Target, a DUF4352 domain-containing protein from Streptomyces griseofuscus: MGAKKVINDGANDVHLVIQAAEYEQPYKGPQPQKPEDFQGGDVWATIYVKVCNLSGPDISVSQTPWSLEYADGTSIEVTGSTGGDMPKPEFPMDRAVEAGRCAAGLIAYPVPSDKKPERVVYAPDGLDPVEWAADK

Starting design, a 90-residue minibinder: GKLTLYPNPKNYKNQPKLFKYLQKLAREYPTKKKMEKKEKKLLRKAGVSPKNFKMLKVDPKKGKFTFKIVITREDLRKFMKVLLEEAKKQ

Structure prediction before any mutation:
Amino acid sequence: MGAKKVINDGANDVHLVIQAAEYEQPYKGPQPQKPEDFQGGDVWATIYVKVCNLSGPDISVSQTPWSLEYADGTSIEVTGSTGGDMPKPEFPMDRAVEAGRCAAGLIAYPVPSDKKPERVVYAPDGLDPVEWAADK
Amino acid sequence: GKLTLYPNPKNYKNQPKLFKYLQKLAREYPTKKKMEKKEKKLLRKAGVSPKNFKMLKVDPKKGKFTFKIVITREDLRKFMKVLLEEAKKQ
């Protein structure tokens, strides 16, 4: 966790610096008391992420391409719910980021209380996945 | 406060019952401007006013979502209870 990584996809004119800076389980800031029964998981965990558009056209950033992967090969995705009582500052679900600008914030996941993910994965459509080890 | 739901199928893999319904909405509602009678009936069965379940068209250039749903956590909970009960009838 914490390493800045560079994406350069000349074919699509995409040039990014990305970072999964922190993982927190359980999340201890303001939040819903626990995940909903239909969401799975026992507690909220968060990642703090940053995406910077270095050059080229505007990019669309989202929570969607960020996931947690476990040693047993399973993964946990976002709940699809934003705003309200979700952890703040919140990483956007649908924001345009122009060249020279960044977006940063928290993404929350409903996770098992008794195990931790092996990796944080950033896998936007059309780009190769990028990973961080979740343990610092 | 009100939650905003983004019915992209990738967002809901951890919520299989909700995923099934939102995946259908994500495929069908990008081209629609209003809620269908069937969905309104489900909301009323759950005790959720249709006014509290807002589908908003999203500008395709701003994101990958063609619409989003605005709802309170309590109303989402009520709606999910009805969806799960309906799934058991199948």
């Amino acid at each position: 966790m914490g390493a800045k990584k560079v994406i350069n996809d000349g074919a699509n004119d995409v040039h990014l610096v990305i970072q999964a800076a922190e993982y927190e389980q359980p999340y201890k800031g303001p939040q819903p008391q626990k995940p909903e029964d239909f969401q799975g998981g026992d507690v909220w965990a968060t990642i703090y992420v940053k995406v910077c558009n270095l050059s080229g056209p505007d990019i669309s950033v989202s929570q969607t391409p960020w996931s947690l992967e476990y040693a047993d090969g399973t993964s946990i995705e976002v709940t699809g719910s934003t705003g309200g009582d979700m952890p703040k500052p919140e990483f956007p679900m649908d924001r345009a980021v122009e060249a020279g600008r960044c977006a940063a914030g928290l993404i929350a996941y409903p996770v098992p209380s008794d195990k931790k993910p092996e990796r944080v994965v950033y896998a936007p459509d059309g780009l190769d996945p990028v990973e961080w080890a979740a343990d610092k | 406060g009100k939650l905003t739901l983004y019915p992209n199928p990738k967002n809901y893999k951890n919520q299989p019952k909700l995923f099934k319904y939102l995946q259908k909405l994500a495929r069908e509602y990008p081209t629609k401007k209003k809620m269908e009678k069937k969905e309104k009936k489900l909301l009323r069965k759950a005790g959720v006013s249709p006014k509290n379940f807002k589908m908003l068209k999203v500008d395709p250039k701003k994101g990958k979502f063609t619409f989003k749903i605005v709802i309170t956590r309590e109303d989402l909970r009520k709606f999910m209870k009805v969806l799960l009960e309906e799934a058991k009838k199948q």

The site is mostly loop. The binder's first strand and the loop after it follow the target from Glu77 to Gly84, while its third helix lies beside target Glu36, Phe38 and Asp85. All structures and binding effects here are computed estimates that experiments would have to confirm.

Each candidate is made from the template, the best design so far, and compared with it. Mutations are always in the binder, and target residues are marked as such.

## Candidate 1

Met80, in the third helix, rests against target Phe38. Does p.Met80Asp improve complementarity at the interface?

Prediction: No, binding worsens greatly. No reliable bound pose emerges, so there are no new contacts to describe. A short, charged carboxylate is probably a poor substitute for a flexible hydrophobic chain beside an aromatic ring. The template keeps Met80.

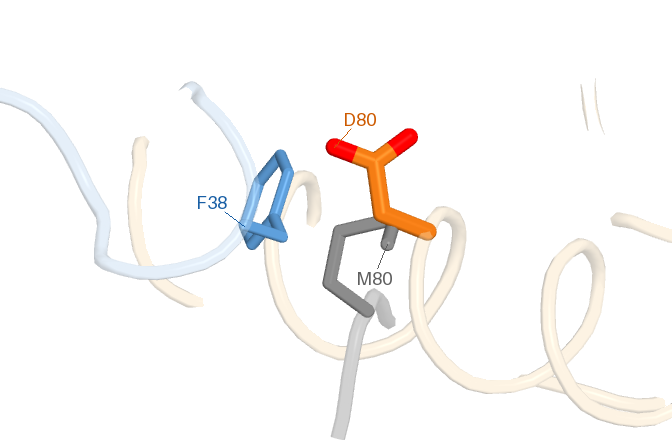
The site of p.Met80Asp beside target Phe38, with the old side chain in gray, the new one in orange and target residues in blue. These views use one predicted model apiece and draw its polar contacts as dashes; the text goes by what most predictions agree on, which may be fewer bonds.

## Candidate 2

Loop residue Asn11 hydrogen-bonds to target Thr64 and touches target Val78 and Gly80. If you tried p.Asn11Gln, what would you anticipate for binding?

Prediction: An improvement. Gln11 lies against target Thr79 and hydrogen-bonds to its backbone. Lys13 and Gln15 gain hydrogen bonds to target Ser75 and the target Phe38 backbone, respectively, though Lys10 and Tyr12 lose contacts. The longer amide seems to let the loop settle differently. This becomes the template.

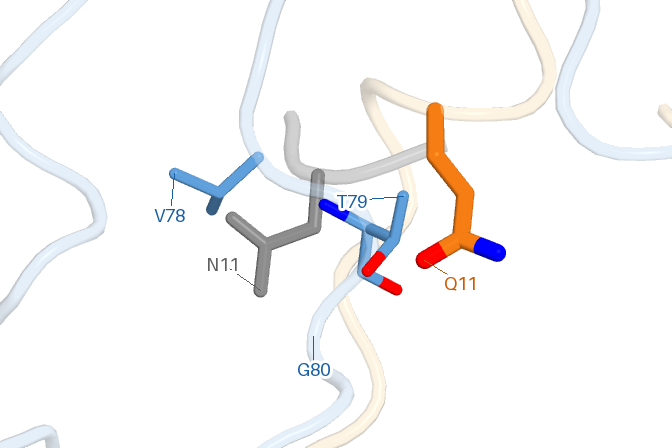
The p.Asn11Gln mutation with target Val78, Thr79 and Gly80, the old binder overlaid on the new pose.

## Candidate 3

Leu76, in the third helix, also leans on target Phe38. How would you characterise the effect of p.Leu76Ala?

Prediction: Unfavourable, as binding suffers. Ala76 makes no lasting contact, and Gln15 loses its hydrogen bond to the target Phe38 backbone. A methyl group is likely too short to cover the ring. Leu76 stays.

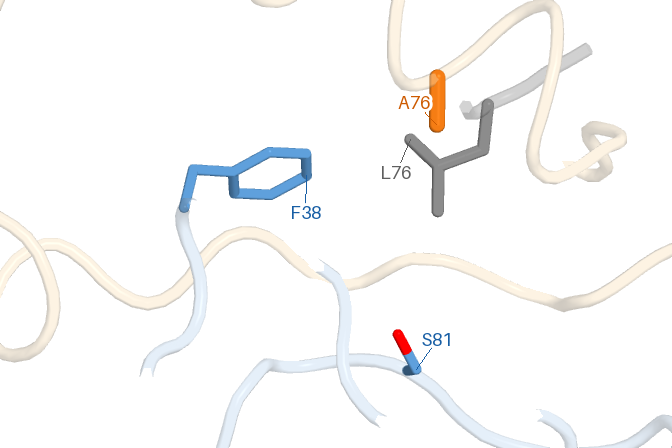
The p.Leu76Ala mutation with target Phe38 and Ser81.

## Candidate 4

Thr4, in the first strand, bonds through its backbone to target Thr82. Loop residue Lys13 hydrogen-bonds to target Ser75 and forms a salt bridge with target Glu77. What does p.Thr4Leu + p.Lys13Tyr do to the interaction?

Prediction: It loosens the interaction considerably. Leu4 preserves the backbone bonds, but Tyr13 only grazes target Ser75 and Ile76, and Phe65 leaves target Met93 and Asp94. The lost charge pair is a plausible cause, although the two mutations cannot be separated. Neither is kept.

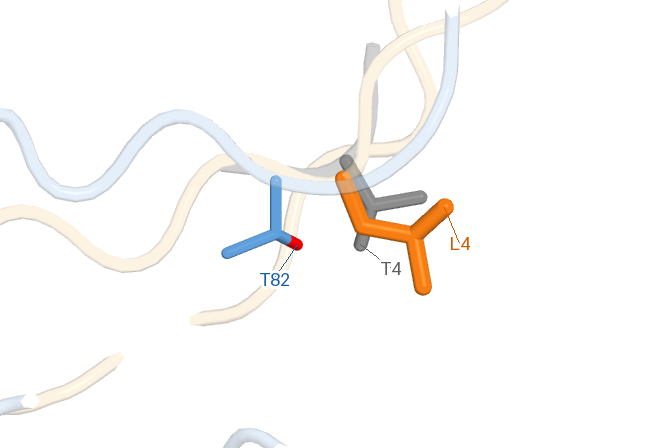
The p.Thr4Leu mutation with target Thr82.

## Candidate 5

Arg77, in the third helix, lies against target Glu36 and forms a salt bridge with it. Does p.Arg77Lys improve the fit?

Prediction: No, binding is much worse. Lys77 keeps both the packing and the salt bridge, so the contacts do not explain the drop. Arginine's broad guanidinium group may offer a geometry that lysine cannot. The template is unchanged.

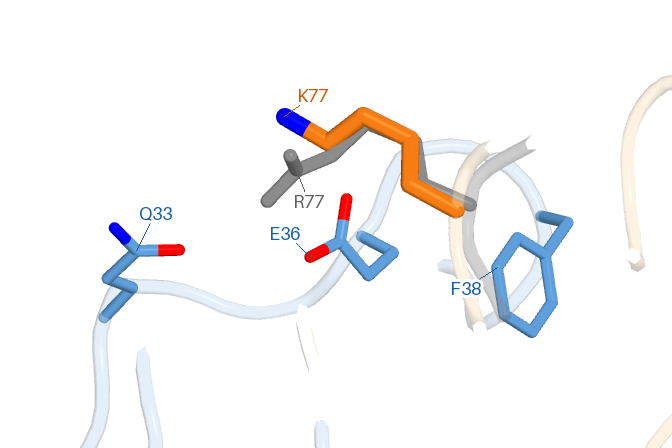
The p.Arg77Lys mutation with target Gln33, Glu36 and Phe38.

## Candidate 6

Leu5, in the first strand, touches target Ser81. What outcome would you expect from p.Leu5Tyr?

Prediction: An improvement in binding. Tyr5 sits on target Gly80, while Gln11 gains contact with target Gln39 and Glu77 and a hydrogen bond to the target Gln39 backbone. Glycine leaves the backbone exposed, which may suit a flat ring. Although Lys2 and Phe65 lose contacts, this is the new template, carrying Tyr5 and Gln11.

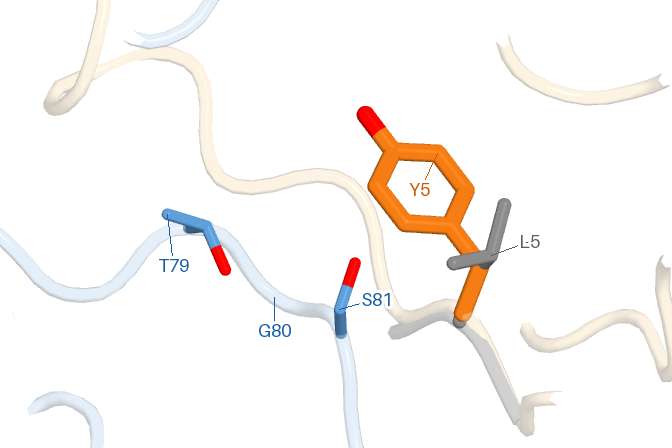
The p.Leu5Tyr mutation with target Thr79, Gly80 and Ser81.

## Candidate 7

In this template, loop residue Lys10 rests on target Glu77. How would you describe the effect of p.Lys10Tyr?

Prediction: Neutral, with binding essentially unaltered. Tyr10 only brushes target Glu77. Asn14 gains a hydrogen bond to the target Ser75 backbone, while Asn8 and Gln11 lose their bonds to the target backbone. Lysine's contact here may contribute little, or the changes may offset each other. Lys10 stays.

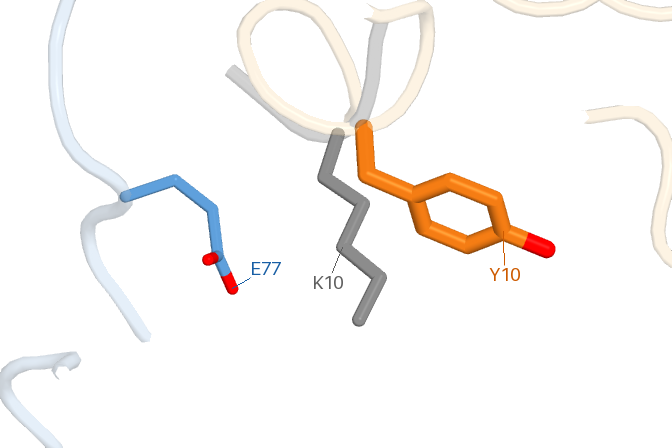
The p.Lys10Tyr mutation with target Glu77.

## Candidate 8

Loop residue Asn8 hydrogen-bonds to the backbone of target Val78. What does p.Asn8Gln do to the interaction?

Prediction: It loosens it sharply. Gln8 lies along target Val78, Thr79 and Gly80 without making that bond, and Gln15 loses its bond to the target Phe38 backbone. The extra methylene probably carries the amide past its partner. The mutation is dropped.

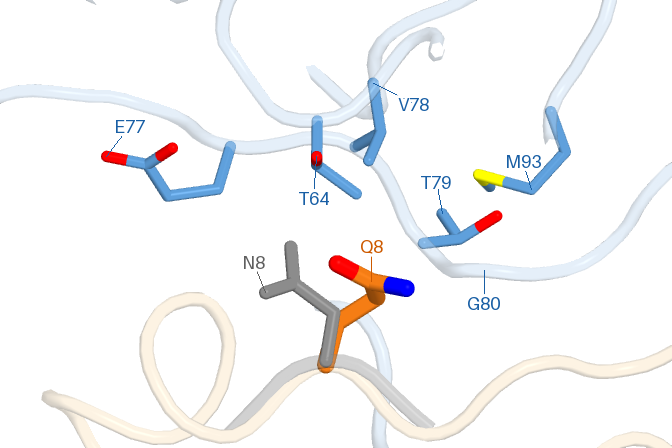
The p.Asn8Gln mutation among target Thr64, Glu77, Val78, Thr79, Gly80 and Met93.

## Candidate 9

Gln11 bonds to the target Gln39 backbone and touches target Glu77 and Thr79, while Arg77 pairs with target Glu36. Does p.Gln11Asn + p.Arg77Glu improve complementarity?

Prediction: No, binding worsens greatly. Asn11 bonds to the target Glu77 backbone instead, and Lys13 loses its salt bridge. The binder's new Glu77 gives up the pairing with target Glu36 and sits near the like-charged target Asp37. Shorter reach and repulsion could both contribute, and neither mutation is retained.

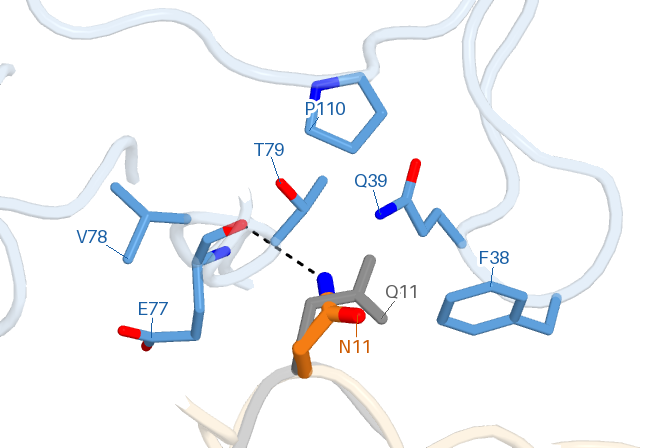
The p.Gln11Asn mutation with target Phe38, Gln39, Glu77, Val78, Thr79 and Pro110.

## Candidate 10

Tyr6, in the first strand, bonds backbone to backbone with target Gly80 and lies on target Thr82 and Met93. If you tried p.Tyr6Leu, what would you anticipate?

Prediction: A steep decline in binding. Leu6 holds the backbone bond but loses both side-chain contacts, and Gln11 comes away from target Gln39 and Glu77. Hydrophobicity alone appears insufficient without the ring's reach and flat face. Tyr6 stays.

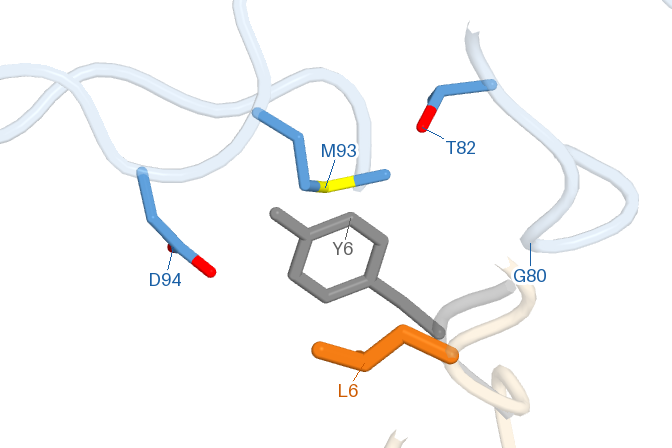
The p.Tyr6Leu mutation with target Gly80, Thr82, Met93 and Asp94.

## Candidate 11

Lys13 touches and hydrogen-bonds to target Ser75, and pairs with target Glu77. How would you characterise p.Lys13Arg?

Prediction: Unfavourable for binding. Arg13 makes only glancing contact with either partner, and Gln11 slips off target Glu77. The charge is conserved, so the bulkier tip presumably fits this spot less well than lysine's compact amine. The template stands.

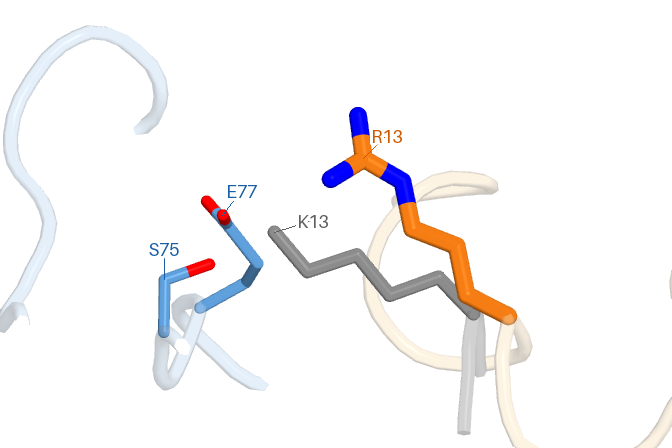
The p.Lys13Arg mutation with target Ser75 and Glu77.

## Candidate 12

Tyr6 spans target Thr82 and Met93 with its ring and meets target Gly80 with its backbone. What does p.Tyr6Gly do to the interaction?

Prediction: It loosens it markedly. The backbone bond survives, but the pose shifts, Tyr5 leaves target Gly80, and Gln11 trades target Gln39 for a bond to the target Thr79 backbone. Losing the ring and adding flexibility probably unsettles the strand. The mutation is discarded.

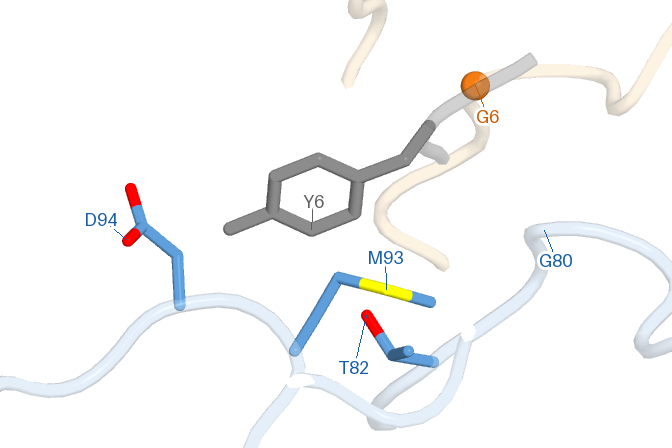
The p.Tyr6Gly mutation with target Gly80, Thr82, Met93 and Asp94.

## Candidate 13

Lys13 engages target Ser75 and Glu77, and Leu76 sits against target Phe38. Does p.Lys13Gln + p.Leu76Ser make a better interface?

Prediction: No, binding falls a long way. Gln13 keeps the hydrogen bond to target Ser75 but cannot form a salt bridge, and Ser76 hardly reaches target Phe38. Asn8 and Gln11 also lose hydrogen bonds. The lost charge and the lost hydrophobic cover may both matter, in unknown proportion. Neither mutation is carried forward.

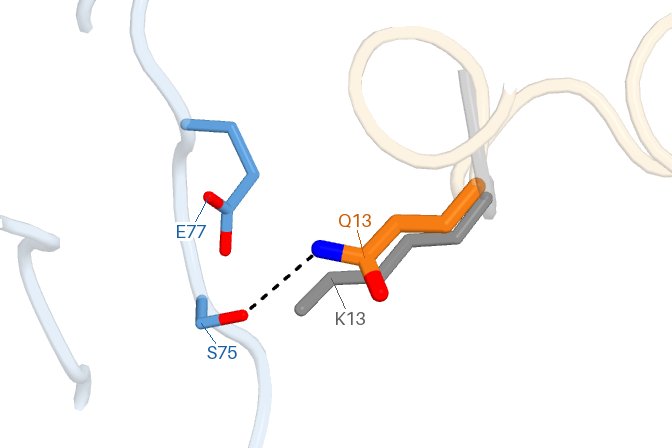
The p.Lys13Gln mutation with target Ser75 and Glu77.

## Candidate 14

The Tyr6 ring contacts target Thr82 and Met93. What would you expect for binding with p.Tyr6His?

Prediction: A decline. His6 retains target Met93 and the backbone bond to target Gly80 but misses target Thr82, and Asn8 and Gln11 lose hydrogen bonds. The loss is milder than with leucine or glycine, suggesting that a smaller ring does part of tyrosine's job. Tyr6 remains.

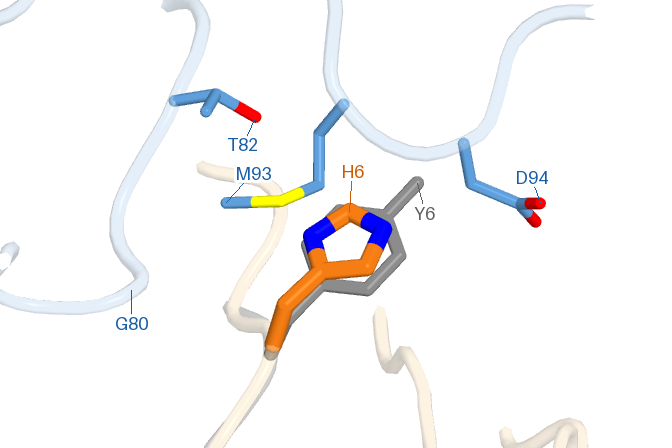
The p.Tyr6His mutation with target Gly80, Thr82, Met93 and Asp94.

## Candidate 15

Lys13 extends from the loop to target Ser75 and Glu77. How would you describe the effect of p.Lys13Thr?

Prediction: Unfavourable, with weaker binding. Thr13 has no stable contact with the target, and Asn8 and Gln11 again lose their bonds to its backbone. Threonine likely lacks both the length and the charge to secure this end of the loop. Lys13 is kept.

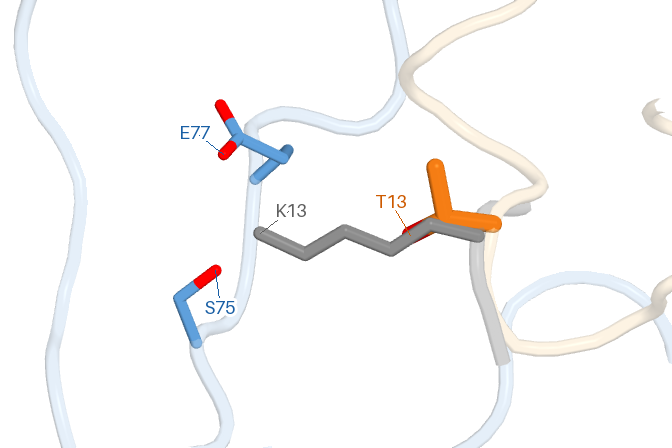
The p.Lys13Thr mutation with target Ser75 and Glu77.

## Candidate 16

Gln11 touches target Gln39, Glu77 and Thr79 and bonds to the backbone of the first. What does p.Gln11Trp do to the interaction?

Prediction: It loosens it severely. Trp11 spreads over target Thr64 and the target stretch from Glu77 to Gly80, yet the hydrogen bond to target Gln39 disappears, as does that from Asn8 to target Val78. Broader contact apparently cannot make up for well-placed polar bonds here. Gln11 stays.

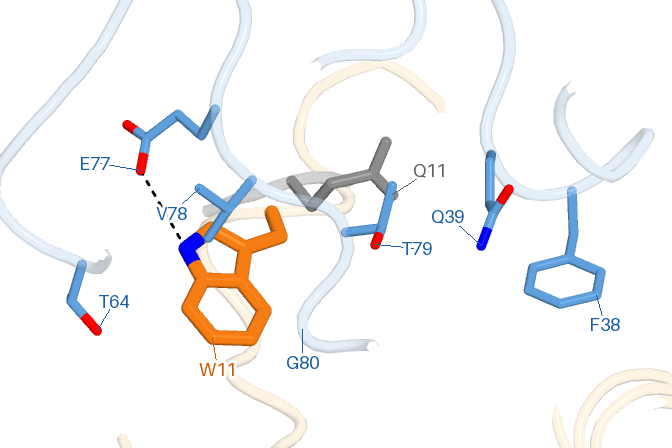
The p.Gln11Trp mutation with target Phe38, Gln39, Thr64, Glu77, Val78, Thr79 and Gly80.

## Candidate 17

Arg73, in the third helix, touches target Pro32 and forms salt bridges with target Glu36 and Asp85. Does p.Arg73Tyr improve complementarity?

Prediction: No, binding worsens substantially. Tyr73 still meets target Pro32, but the salt bridges are gone. A neutral ring probably leaves this acidic patch without a suitable partner. The template keeps Arg73.

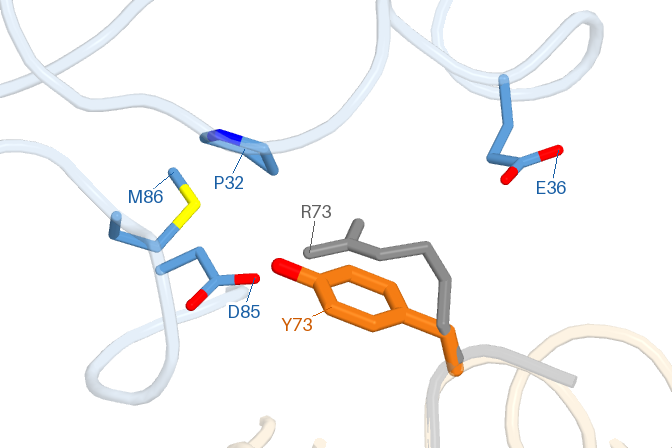
The p.Arg73Tyr mutation with target Pro32, Glu36, Asp85 and Met86.

## Candidate 18

Lys10 rests on target Glu77, while Leu84, in the third helix, has no consistent contact with the target. If you tried p.Lys10Arg + p.Leu84Arg, what would you anticipate?

Prediction: An improvement in binding. Arg10 adds a salt bridge with target Glu77, and Arg84 skims target Asp37 and Phe38, though Arg73 loses its bridge to target Glu36. The new charge pair or the extra positive charge near an acidic surface could be responsible, and neither mutation is tested alone. Both enter the template.

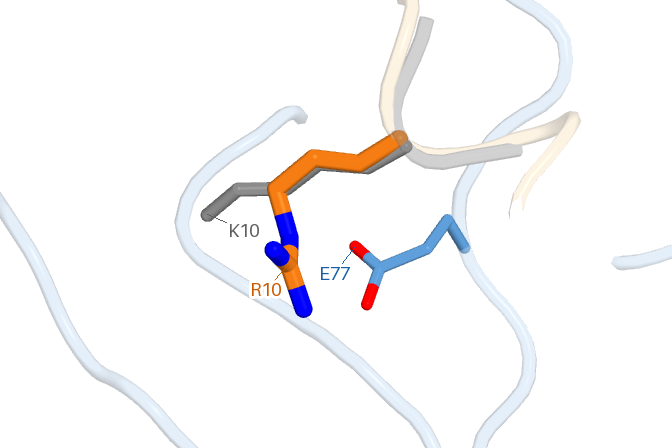
The p.Lys10Arg mutation with target Glu77.

## The resulting design

The best design overall carries p.Leu5Tyr + p.Lys10Arg + p.Asn11Gln + p.Leu84Arg. It has a confidently modelled interface and is predicted to bind far better than the start.

Its sequence: GKLTYYPNPRQYKNQPKLFKYLQKLAREYPTKKKMEKKEKKLLRKAGVSPKNFKMLKVDPKKGKFTFKIVITREDLRKFMKVLREEAKKQ

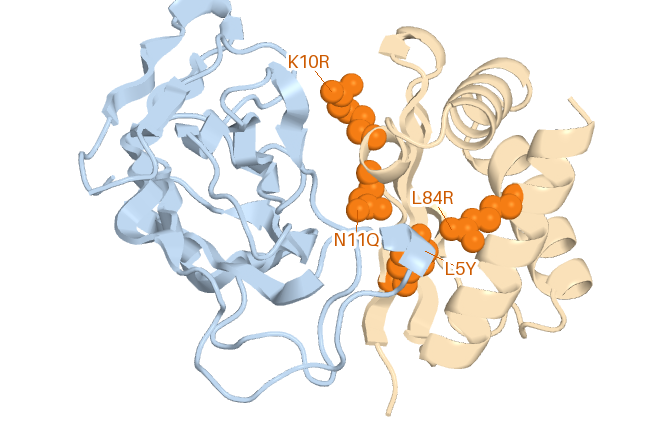
The whole final complex, with the target in pale blue, the binder in pale orange and side chains that differ from the start as orange spheres.

## What does this target want from a binder?

The predictions favour a first strand that pairs with the target backbone at Gly80 and Thr82 and presents flat rings: Tyr5 over target Gly80, and Tyr6 over target Thr82 and Met93. In the following loop they favour polar side chains of just the right length, with Asn8 reaching target Val78, Gln11 reaching target Gln39, and Lys13 meeting target Ser75 and Glu77. Position 10 appears more tolerant, and arginine there adds a salt bridge.

On the third helix, they favour hydrophobic Leu76 and Met80 against target Phe38, with Arg73 and Arg77 facing target Asp85 and Glu36. Lys62 and Lys64 also pair with target Asp125 in the final model, but their importance is untested.

The models argue against shrinking or charging the hydrophobic residues on target Phe38, replacing Tyr6 with something smaller, putting a bulky ring at position 11, or removing positive charge at positions 13, 73 and 77. Even conservative swaps call for care, since exchanging lysine and arginine at 13 or 77, or lengthening Asn8 to glutamine, is predicted to weaken binding.